# Side-chain recognition between a minibinder and a GrpB family protein

The target was a GrpB family protein: MKKKNLNEMSNEELWQLFPIILSPHNPEWPGRYETEKELLIKTIGTENIIRINHIGSTAVPGLTAKPTIDILLEIQQETDPVRLIPTIESAGYIYCHKPDNPPPHMMFMKGYTPEGFKGQAFHLHIRYSGDWDELYFRDYLLAHPDTAKVYGELKVKLQKLYEHDRDGYTNAKTNFIREITNQAKEQITYPTNTE

The starting binder was: MSDYYDDFDDDYLSMDEFLALAKNQVKEALGIPPGSMNPEELARKLEEKSGIKLDDSFFLRLFAIVKKLGGNEEAAKFLADELKKILESK

Structure prediction before any mutation:
Amino acid sequence: MKKKNLNEMSNEELWQLFPIILSPHNPEWPGRYETEKELLIKTIGTENIIRINHIGSTAVPGLTAKPTIDILLEIQQETDPVRLIPTIESAGYIYCHKPDNPPPHMMFMKGYTPEGFKGQAFHLHIRYSGDWDELYFRDYLLAHPDTAKVYGELKVKLQKLYEHDRDGYTNAKTNFIREITNQAKEQITYPTNTE
Amino acid sequence: MSDYYDDFDDDYLSMDEFLALAKNQVKEALGIPPGSMNPEELARKLEEKSGIKLDDSFFLRLFAIVKKLGGNEEAAKFLADELKKILESK
């Protein structure tokens, strides 16, 4: 294969250098989540936090997942989310600016380097309190292990089919996620989730 | 209610996530301490000082160069030297 000048690569070609990452469920993930939750509570302060949840595939036993722990942290309405940025960065996070989703929606990353993961990787999602789809999806998969198994098998199949087409992988997976989330909302009712 | 399903249970790093890592790598290459200046502020200062648009494509290419070279000290030094030239320009 000929060496290509990186300055000549399109953004899409640059993305292809970063493949889909899937691994078997790691039973240490729940404990690593709890340790990070304790750090976040200490760092942010309980007075700013409504609730914290382990979300995404790493929250579901036996489910194939990218080895990144997703944390959903809902903050008080009175808390200025932008003031939290330097505080969260002091805990080793990198703020990921998303122009289409400005504060109070914020995402932070920890444990990534150009060489790969350094220790356990985390994605921290900050939001005001809400009726978030991620909770429905997680809880449905926890209650339906056969569906979780189907989802894990789907991801492995899509990884092979879309090895070099991240948008194709994401679009196909998103269809499953939306279907399951809609089904979960028909079956699951949460107590009042704000106070 | 915002739908964050584009990032929902994602098994890739998104473009925004790569940009955040790339901008943080710039900060590290310049020896700027954690928590003292966020990467977006740094990018704005570099653009202001150089007069050159340092858009997202620029940072993605820098990150890809460092990653392809294995993150070795030569790649980090090259990145730091290029950024210092930008900062020293009028």
């Amino acid at each position: 294969m000929k060496k290509k000048n990186l300055n000549e690569m399109s953004n899409e070609e640059l993305w292809q250098l970063f493949p889909i990452i899937l691994s078997p469920h790691n039973p240490e993930w729940p404990g690593r989540y709890e340790t990070e939750k304790e750090l976040l509570i200490k760092t942010i302060g309980t007075e700013n936090i409504i609730r914290i949840n382990h979300i995404g595939s790493t929250a579901v036993p036996g489910l194939t997942a990218k080895p990144t722990i997703d944390i959903l942290l809902e903050i008080q309405q009175e808390t200025d989310p932008v003031r939290l940025i330097p505080t969260i960065e002091s805990a080793g996070y990198i703020y990921c600016h998303k122009p289409d989703n400005p504060p109070p929606h914020m995402m932070f990353m920890k444990g990534y380097t150009p060489e790969g993961f350094k220790g356990q990787a985390f994605h921290l999602h900050i939001r005001y309190s809400g009726d978030w789809d991620e909770l429905y999806f997680r809880d449905y998969l926890l209650a339906h292990p056969d569906t979780a198994k189907v989802y894990g098998e789907l991801k492995v199949k899509l990884q092979k089919l879309y090895e070099h087409d991240r948008d194709g992988y994401t679009n196909a997976k998103t269809n499953f996620i939306r279907e399951i989330t809609n089904q979960a909302k028909e079956q699951i009712t949460y107590p009042t989730n704000t106070e | 209610m915002s739908d964050y399903y584009d990032d929902f249970d994602d098994d890739y790093l998104s473009m925004d996530e790569f940009l955040a890592l790339a901008k943080n790598q710039v900060k590290e290459a310049l020896g700027i301490p954690p928590g003292s200046m966020n990467p977006e502020e740094l990018a704005r200062k570099l653009e202001e000082k150089s007069g050159i648009k340092l858009d997202d494509s620029f940072f993605l290419r820098l990150f890809a160069i460092v990653k392809k070279l294995g993150g070795n000290e030569e790649a980090a030094k090259f990145l730091a030297d290029e950024l210092k030239k930008i900062l020293e320009s009028k």

All structures and outcomes described here were predicted by computation, and none was measured in an experiment.

## The helical contacts and the adjoining loop

The first design, p.Val66Gln in binder helix 3, scored above the starting binder and became the current lead. Val66 had rested against target Pro114, whereas Gln66 found no stable partner in this model. The contacts did not explain the gain.

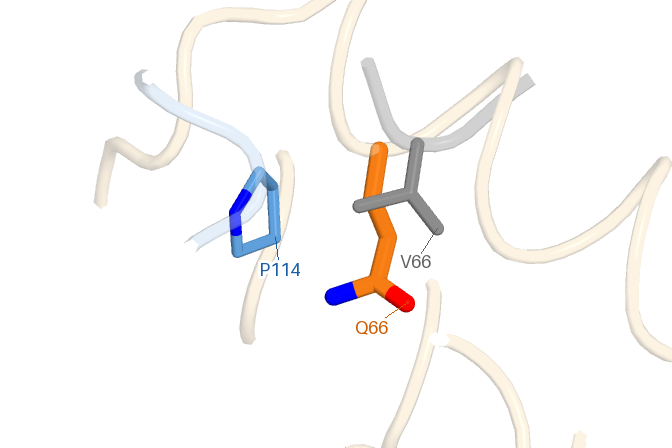
The p.Val66Gln site beside target Pro114, with the old side chain in gray, the new one in orange and the target in blue. Only one of the repeated predictions is pictured each time, with dashes for its possible hydrogen bonds; only those that persist from model to model count as bonds in the text.

In helix 1, p.Phe18Ile was computed to be favorable and was carried forward. Like the phenylalanine before it, the binder's isoleucine lay against target Trp15 and Phe18. A smaller, branched hydrophobic group may have fitted this aromatic patch more comfortably.

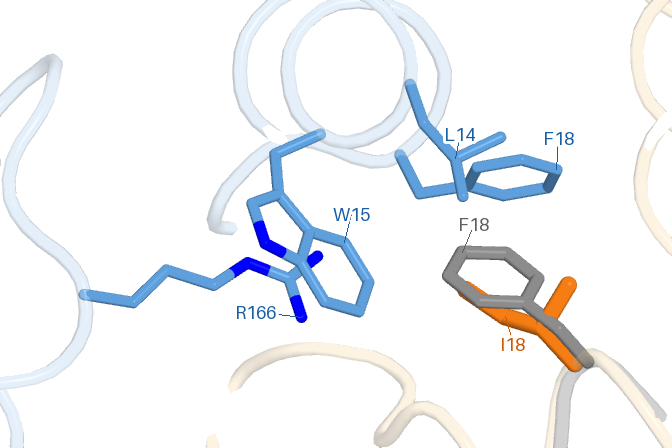
The binder's p.Phe18Ile with target Leu14, Trp15, Phe18 and Arg166.

With p.Asp11Ser and p.Ser14Arg together in the N-terminal loop, the modelled interaction got stronger, and both joined the current lead. Asp11 had formed salt bridges to target Lys155 and Lys173 and hydrogen bonds to target Ile21 and Tyr169. Ser11 instead bonded through its backbone to target Lys66. Where Ser14 had only grazed the surface, Arg14 formed a salt bridge with target Asp100, despite lying against the positively charged target Lys98. The new ion pair may have helped, but neither mutation was tested alone.

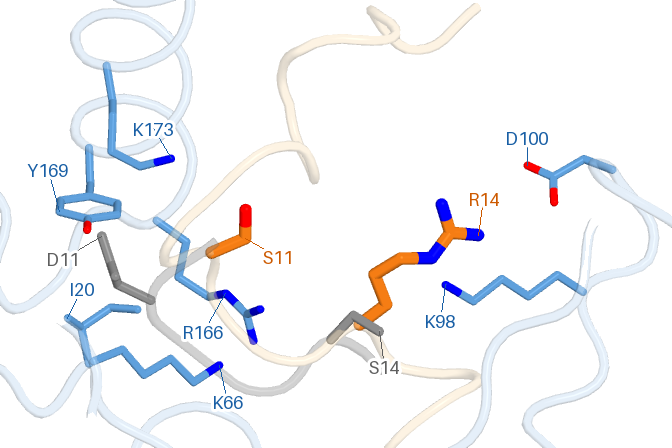
The p.Asp11Ser and p.Ser14Arg sites with target Lys66, Lys98, Asp100, Tyr169 and Lys173.

The helix 3 mutation p.Lys67Tyr scored below the current lead and was dropped. Lys67 had touched target Leu17 and Phe18. Tyrosine added a hydrogen bond to the backbone of that leucine but lost the phenylalanine, and binder Asp9 lost its salt bridge to target Lys155. The new bond apparently did not repay these losses.

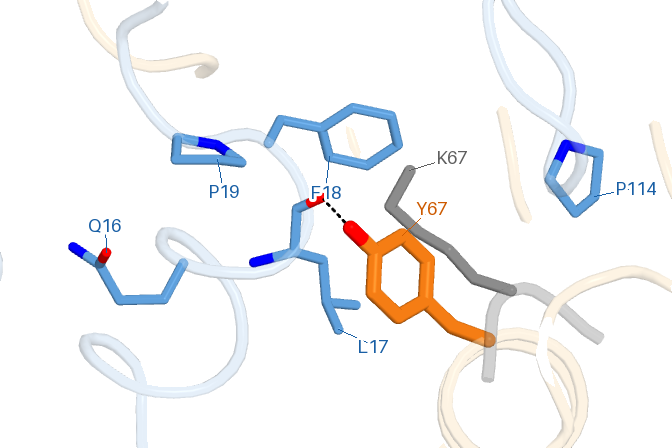
The p.Lys67Tyr site with target Leu17, Phe18 and Pro114.

In helix 1, p.Ala20Ser was predicted to destabilize the complex, so alanine stayed. Both residues sat against target Cys96, although binder Met15 and Leu60 lost contact with target Leu14. A hydroxyl that shed water without gaining a hydrogen bond may have suited this spot less well than a methyl group.

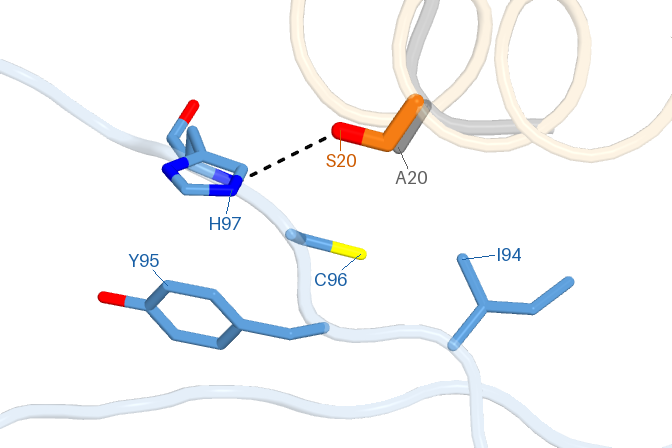
The p.Ala20Ser site beside target Ile94, Tyr95, Cys96 and His97.

## The N-terminal loop and the end of helix 3

Combining p.Tyr12Ile in the loop with p.Lys67Arg in helix 3 made the modelled interaction much weaker, and neither was kept. Tyr12 had spanned target Pro19, Ile20, Arg166 and Tyr169, but isoleucine reached only the latter pair. Arg67 retained the lysine's contacts and added hydrogen bonds to the target backbone at Leu17 and Pro114. Loss of the broad ring was a plausible cause, though the design did not separate the two effects.

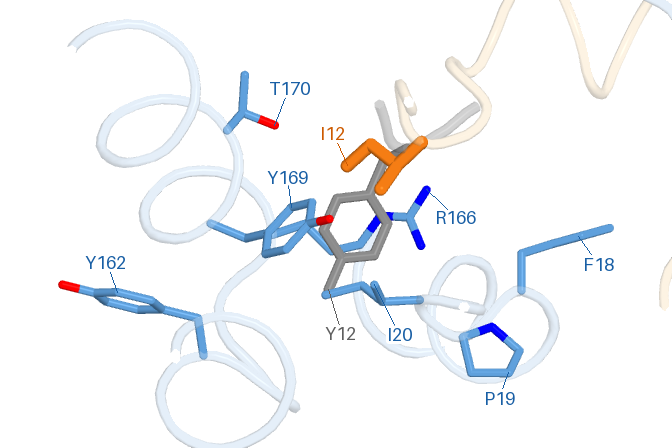
The p.Tyr12Ile site with target Pro19, Ile20, Arg166 and Tyr169.

A design carrying p.Asp9Glu in the loop and p.Phe63Arg in helix 3 scored far below the current lead and was set aside. Asp9 had hydrogen-bonded to target Ser57 and Tyr151 and paired with target Lys155, while Phe63 had covered target Phe18 and Pro114. The mutant could not be placed reliably on the target, so its contacts were unknown. Either lengthening the acid or putting a charge on a hydrophobic patch could have been responsible.

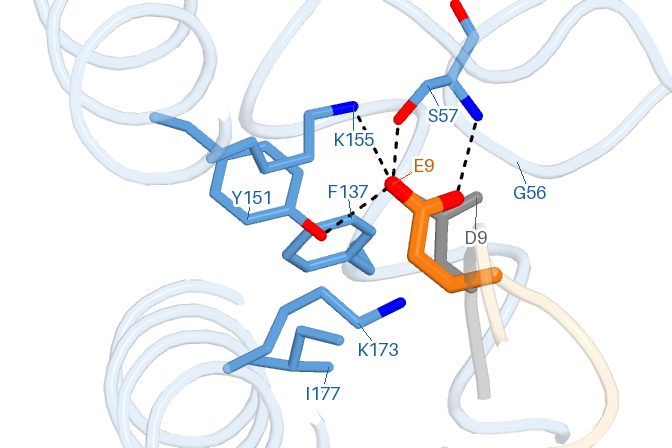
The p.Asp9Glu site with target Gly56, Ser57, Tyr151 and Lys155.

The loop mutation p.Asp10Thr was computed to be unfavorable and was not retained. Asp10 had made a salt bridge to target Lys155 and hydrogen bonds to target Ser57 and the backbone of Lys66. Threonine merely brushed the target. Although binder Ser11 gained hydrogen bonds, this lysine-rich site seemed to prefer a carboxylate.

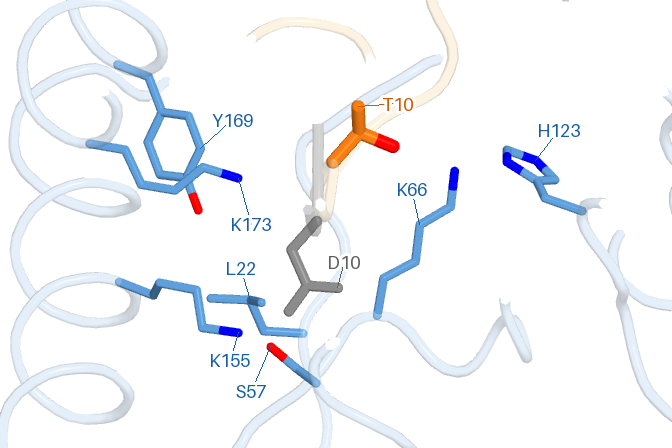
The p.Asp10Thr site with target Ser57, Lys66, His123 and Lys155.

Together, p.Phe8Leu and p.Gly70Asp were predicted to destabilize the complex greatly, leaving the current lead unchanged. In the N-terminal loop, Phe8 had nestled against target Asp133, Glu134, Phe137 and Ile177, whereas leucine met only target Thr174 and Ile177. Just beyond helix 3, Asp70 brought a negative charge close to target Glu115, where glycine had made little contact. Lost aromatic packing and charge repulsion may both have contributed.

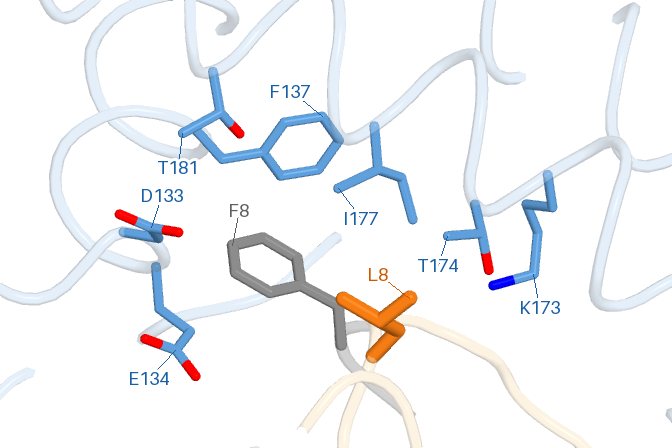
The p.Phe8Leu site with target Asp133, Glu134, Phe137, Thr174 and Ile177.

When p.Asp3Ala accompanied p.Asp10Thr in the loop, the modelled interaction got weaker, and both aspartates stayed. Ala3 gave up a salt bridge to target Arg178 and contact with target Thr174, while Thr10 again lacked the aspartate's polar network. Because p.Asp10Thr was unfavorable alone, the separate importance of Asp3 remained uncertain.

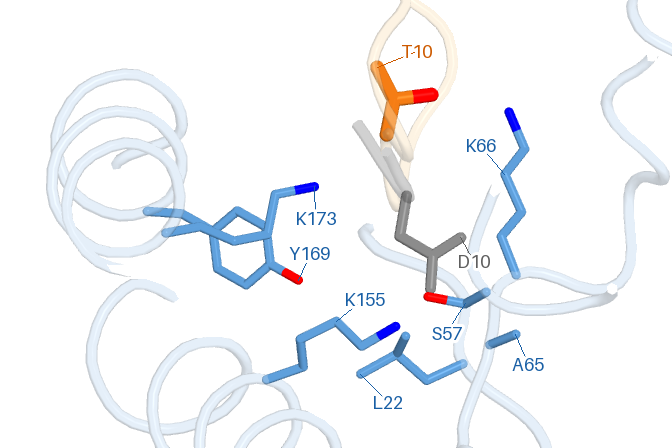
The p.Asp10Thr site with target Ser57, Ala65, Lys66 and Lys155.

Near the binder's N terminus, p.Tyr4Phe scored below the current lead and was discarded. Tyr4 had hydrogen-bonded to target Arg127 and Glu134, whereas phenylalanine simply leaned on target Asp133. Since the residues differ only by a hydroxyl, those bonds probably mattered.

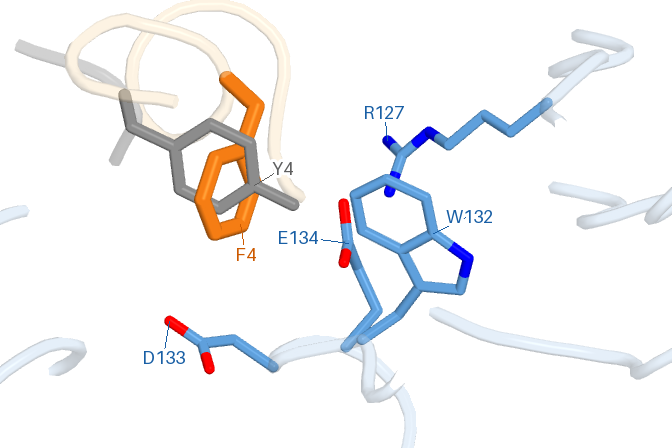
The p.Tyr4Phe site with target Arg127, Asp133 and Glu134.

The loop mutation p.Asp9Asn was computed to be strongly unfavorable and was not adopted. The binder shifted on the target, and Asn9 retained none of the bonds to target Ser57, Tyr151, Lys155 and Lys173. Asparagine is close to aspartate in size but neutral, which suggested that the carboxylate anchored the loop, even with the acidic target Asp70 nearby.

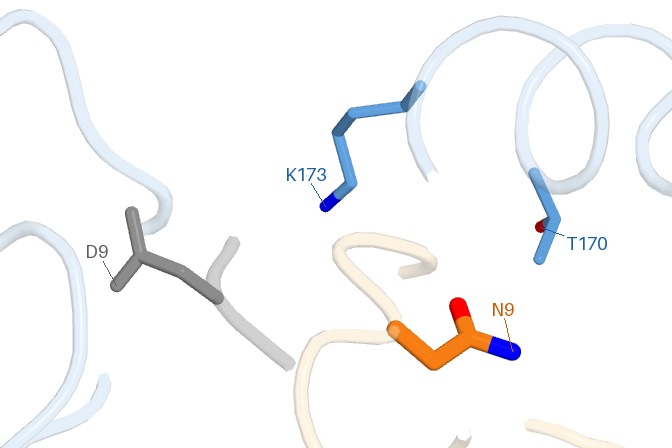
The p.Asp9Asn site with target Thr170 and Lys173, the old binder superimposed on the new pose.

## Around target Pro114, Met109 and Arg166

In the loop after helix 3, p.Gly71Tyr weakened the modelled interaction, so glycine remained. Gly71 had hardly reached the target. Tyrosine lay across target Pro114, Glu115 and Gly116, but binder Gln66 lost the contact with that proline that it had acquired in the current lead. The ring may have crowded its neighbors, or the loop may have needed glycine's flexibility.

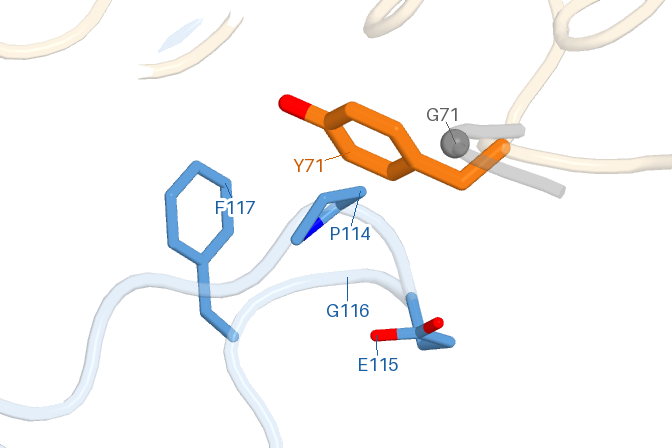
The p.Gly71Tyr site with target Pro114, Glu115 and Gly116.

The helix 1 mutation p.Glu17Trp was predicted to destabilize the complex severely and was dropped. Both side chains touched target Cys96, Met107 and Met109, but tryptophan traded the salt bridge with target Lys98 for contact with target His123. Glutamate probably suited this mixed surface by offering a slim aliphatic stem with a charged tip.

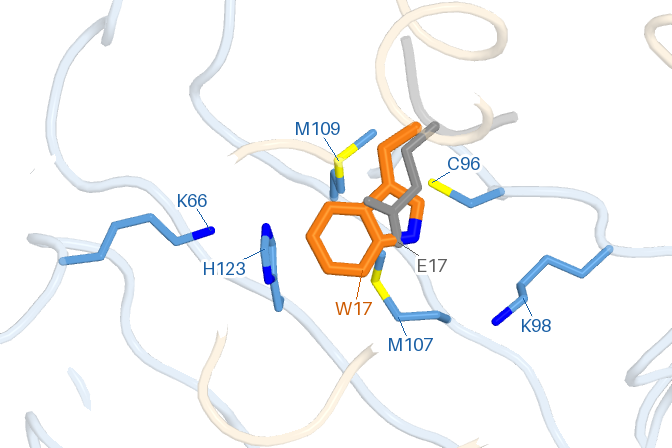
The p.Glu17Trp site with target Cys96, Lys98, Met107, Met109 and His123.

With p.Leu13Tyr in the loop and p.Gln66Leu in helix 3, the design scored far below the current lead, and neither was carried forward. Leu13 had contacted target Phe18, Met109 and Tyr112 and bonded through its backbone to target Arg166. Tyrosine reached target Phe117 but lost the methionine and the backbone bond. Leu66 made no lasting contact with target Pro114, and the binder changed position. The larger ring may have forced that movement, although the mutations were not separated.

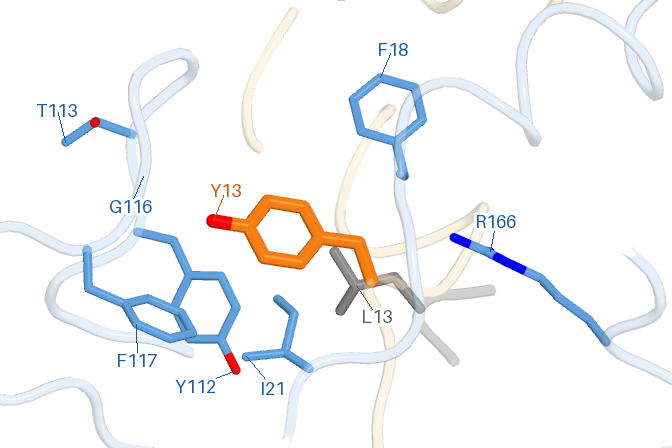
The p.Leu13Tyr site with target Phe18, Tyr112, Phe117 and Arg166.

The loop pair p.Tyr4Phe and p.Tyr12Arg was computed to be highly unfavorable and was not kept. Phe4 gained packing but again lacked the tyrosine's hydrogen bonds. Arg12 exchanged target Pro19 and Tyr169 for target Trp15 and Tyr162 and placed its positive charge near target Arg166. As p.Tyr4Phe alone had cost less, the arginine probably added to the penalty.

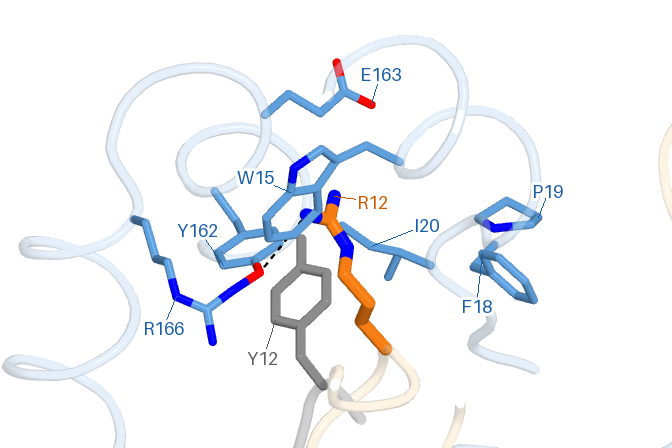
The p.Tyr12Arg site with target Trp15, Pro19, Ile20, Tyr162 and Arg166.

## The interface as a whole

The best design combined p.Asp11Ser, p.Ser14Arg, p.Phe18Ile and p.Val66Gln, and it scored far above the starting binder.

Its sequence was: MSDYYDDFDDSYLRMDEILALAKNQVKEALGIPPGSMNPEELARKLEEKSGIKLDDSFFLRLFAIQKKLGGNEEAAKFLADELKKILESK

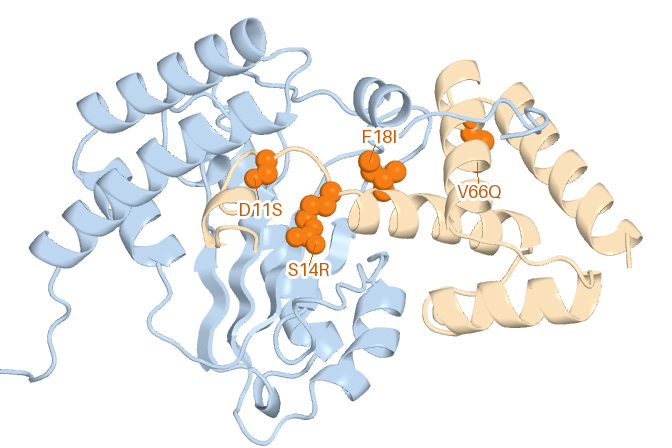
The final complex, with the target in pale blue, the binder in pale orange and the side chains that differ from the start as orange spheres.

The predictions favored a binder loop that combined short acids with aromatic rings. Asp9 above all, and Asp10 beside it, supplied carboxylates to target Ser57 and Lys155, while Tyr4 offered a hydroxyl to target Arg127 and Glu134. Support for rings at binder positions 8 and 12, and for Ser11, Leu13 and Arg14, came only from paired mutations.

In and beside the binder's helices, the models preferred charged Glu17, compact hydrophobic Ile18, small Ala20 and Gly71, polar Gln66, lysine over tyrosine at position 67 and, less certainly, aromatic Phe63. They argued against neutralizing the central aspartates, against adding bulky rings at positions 17 and 71, and probably against placing like charges beside target Glu115 or Arg166.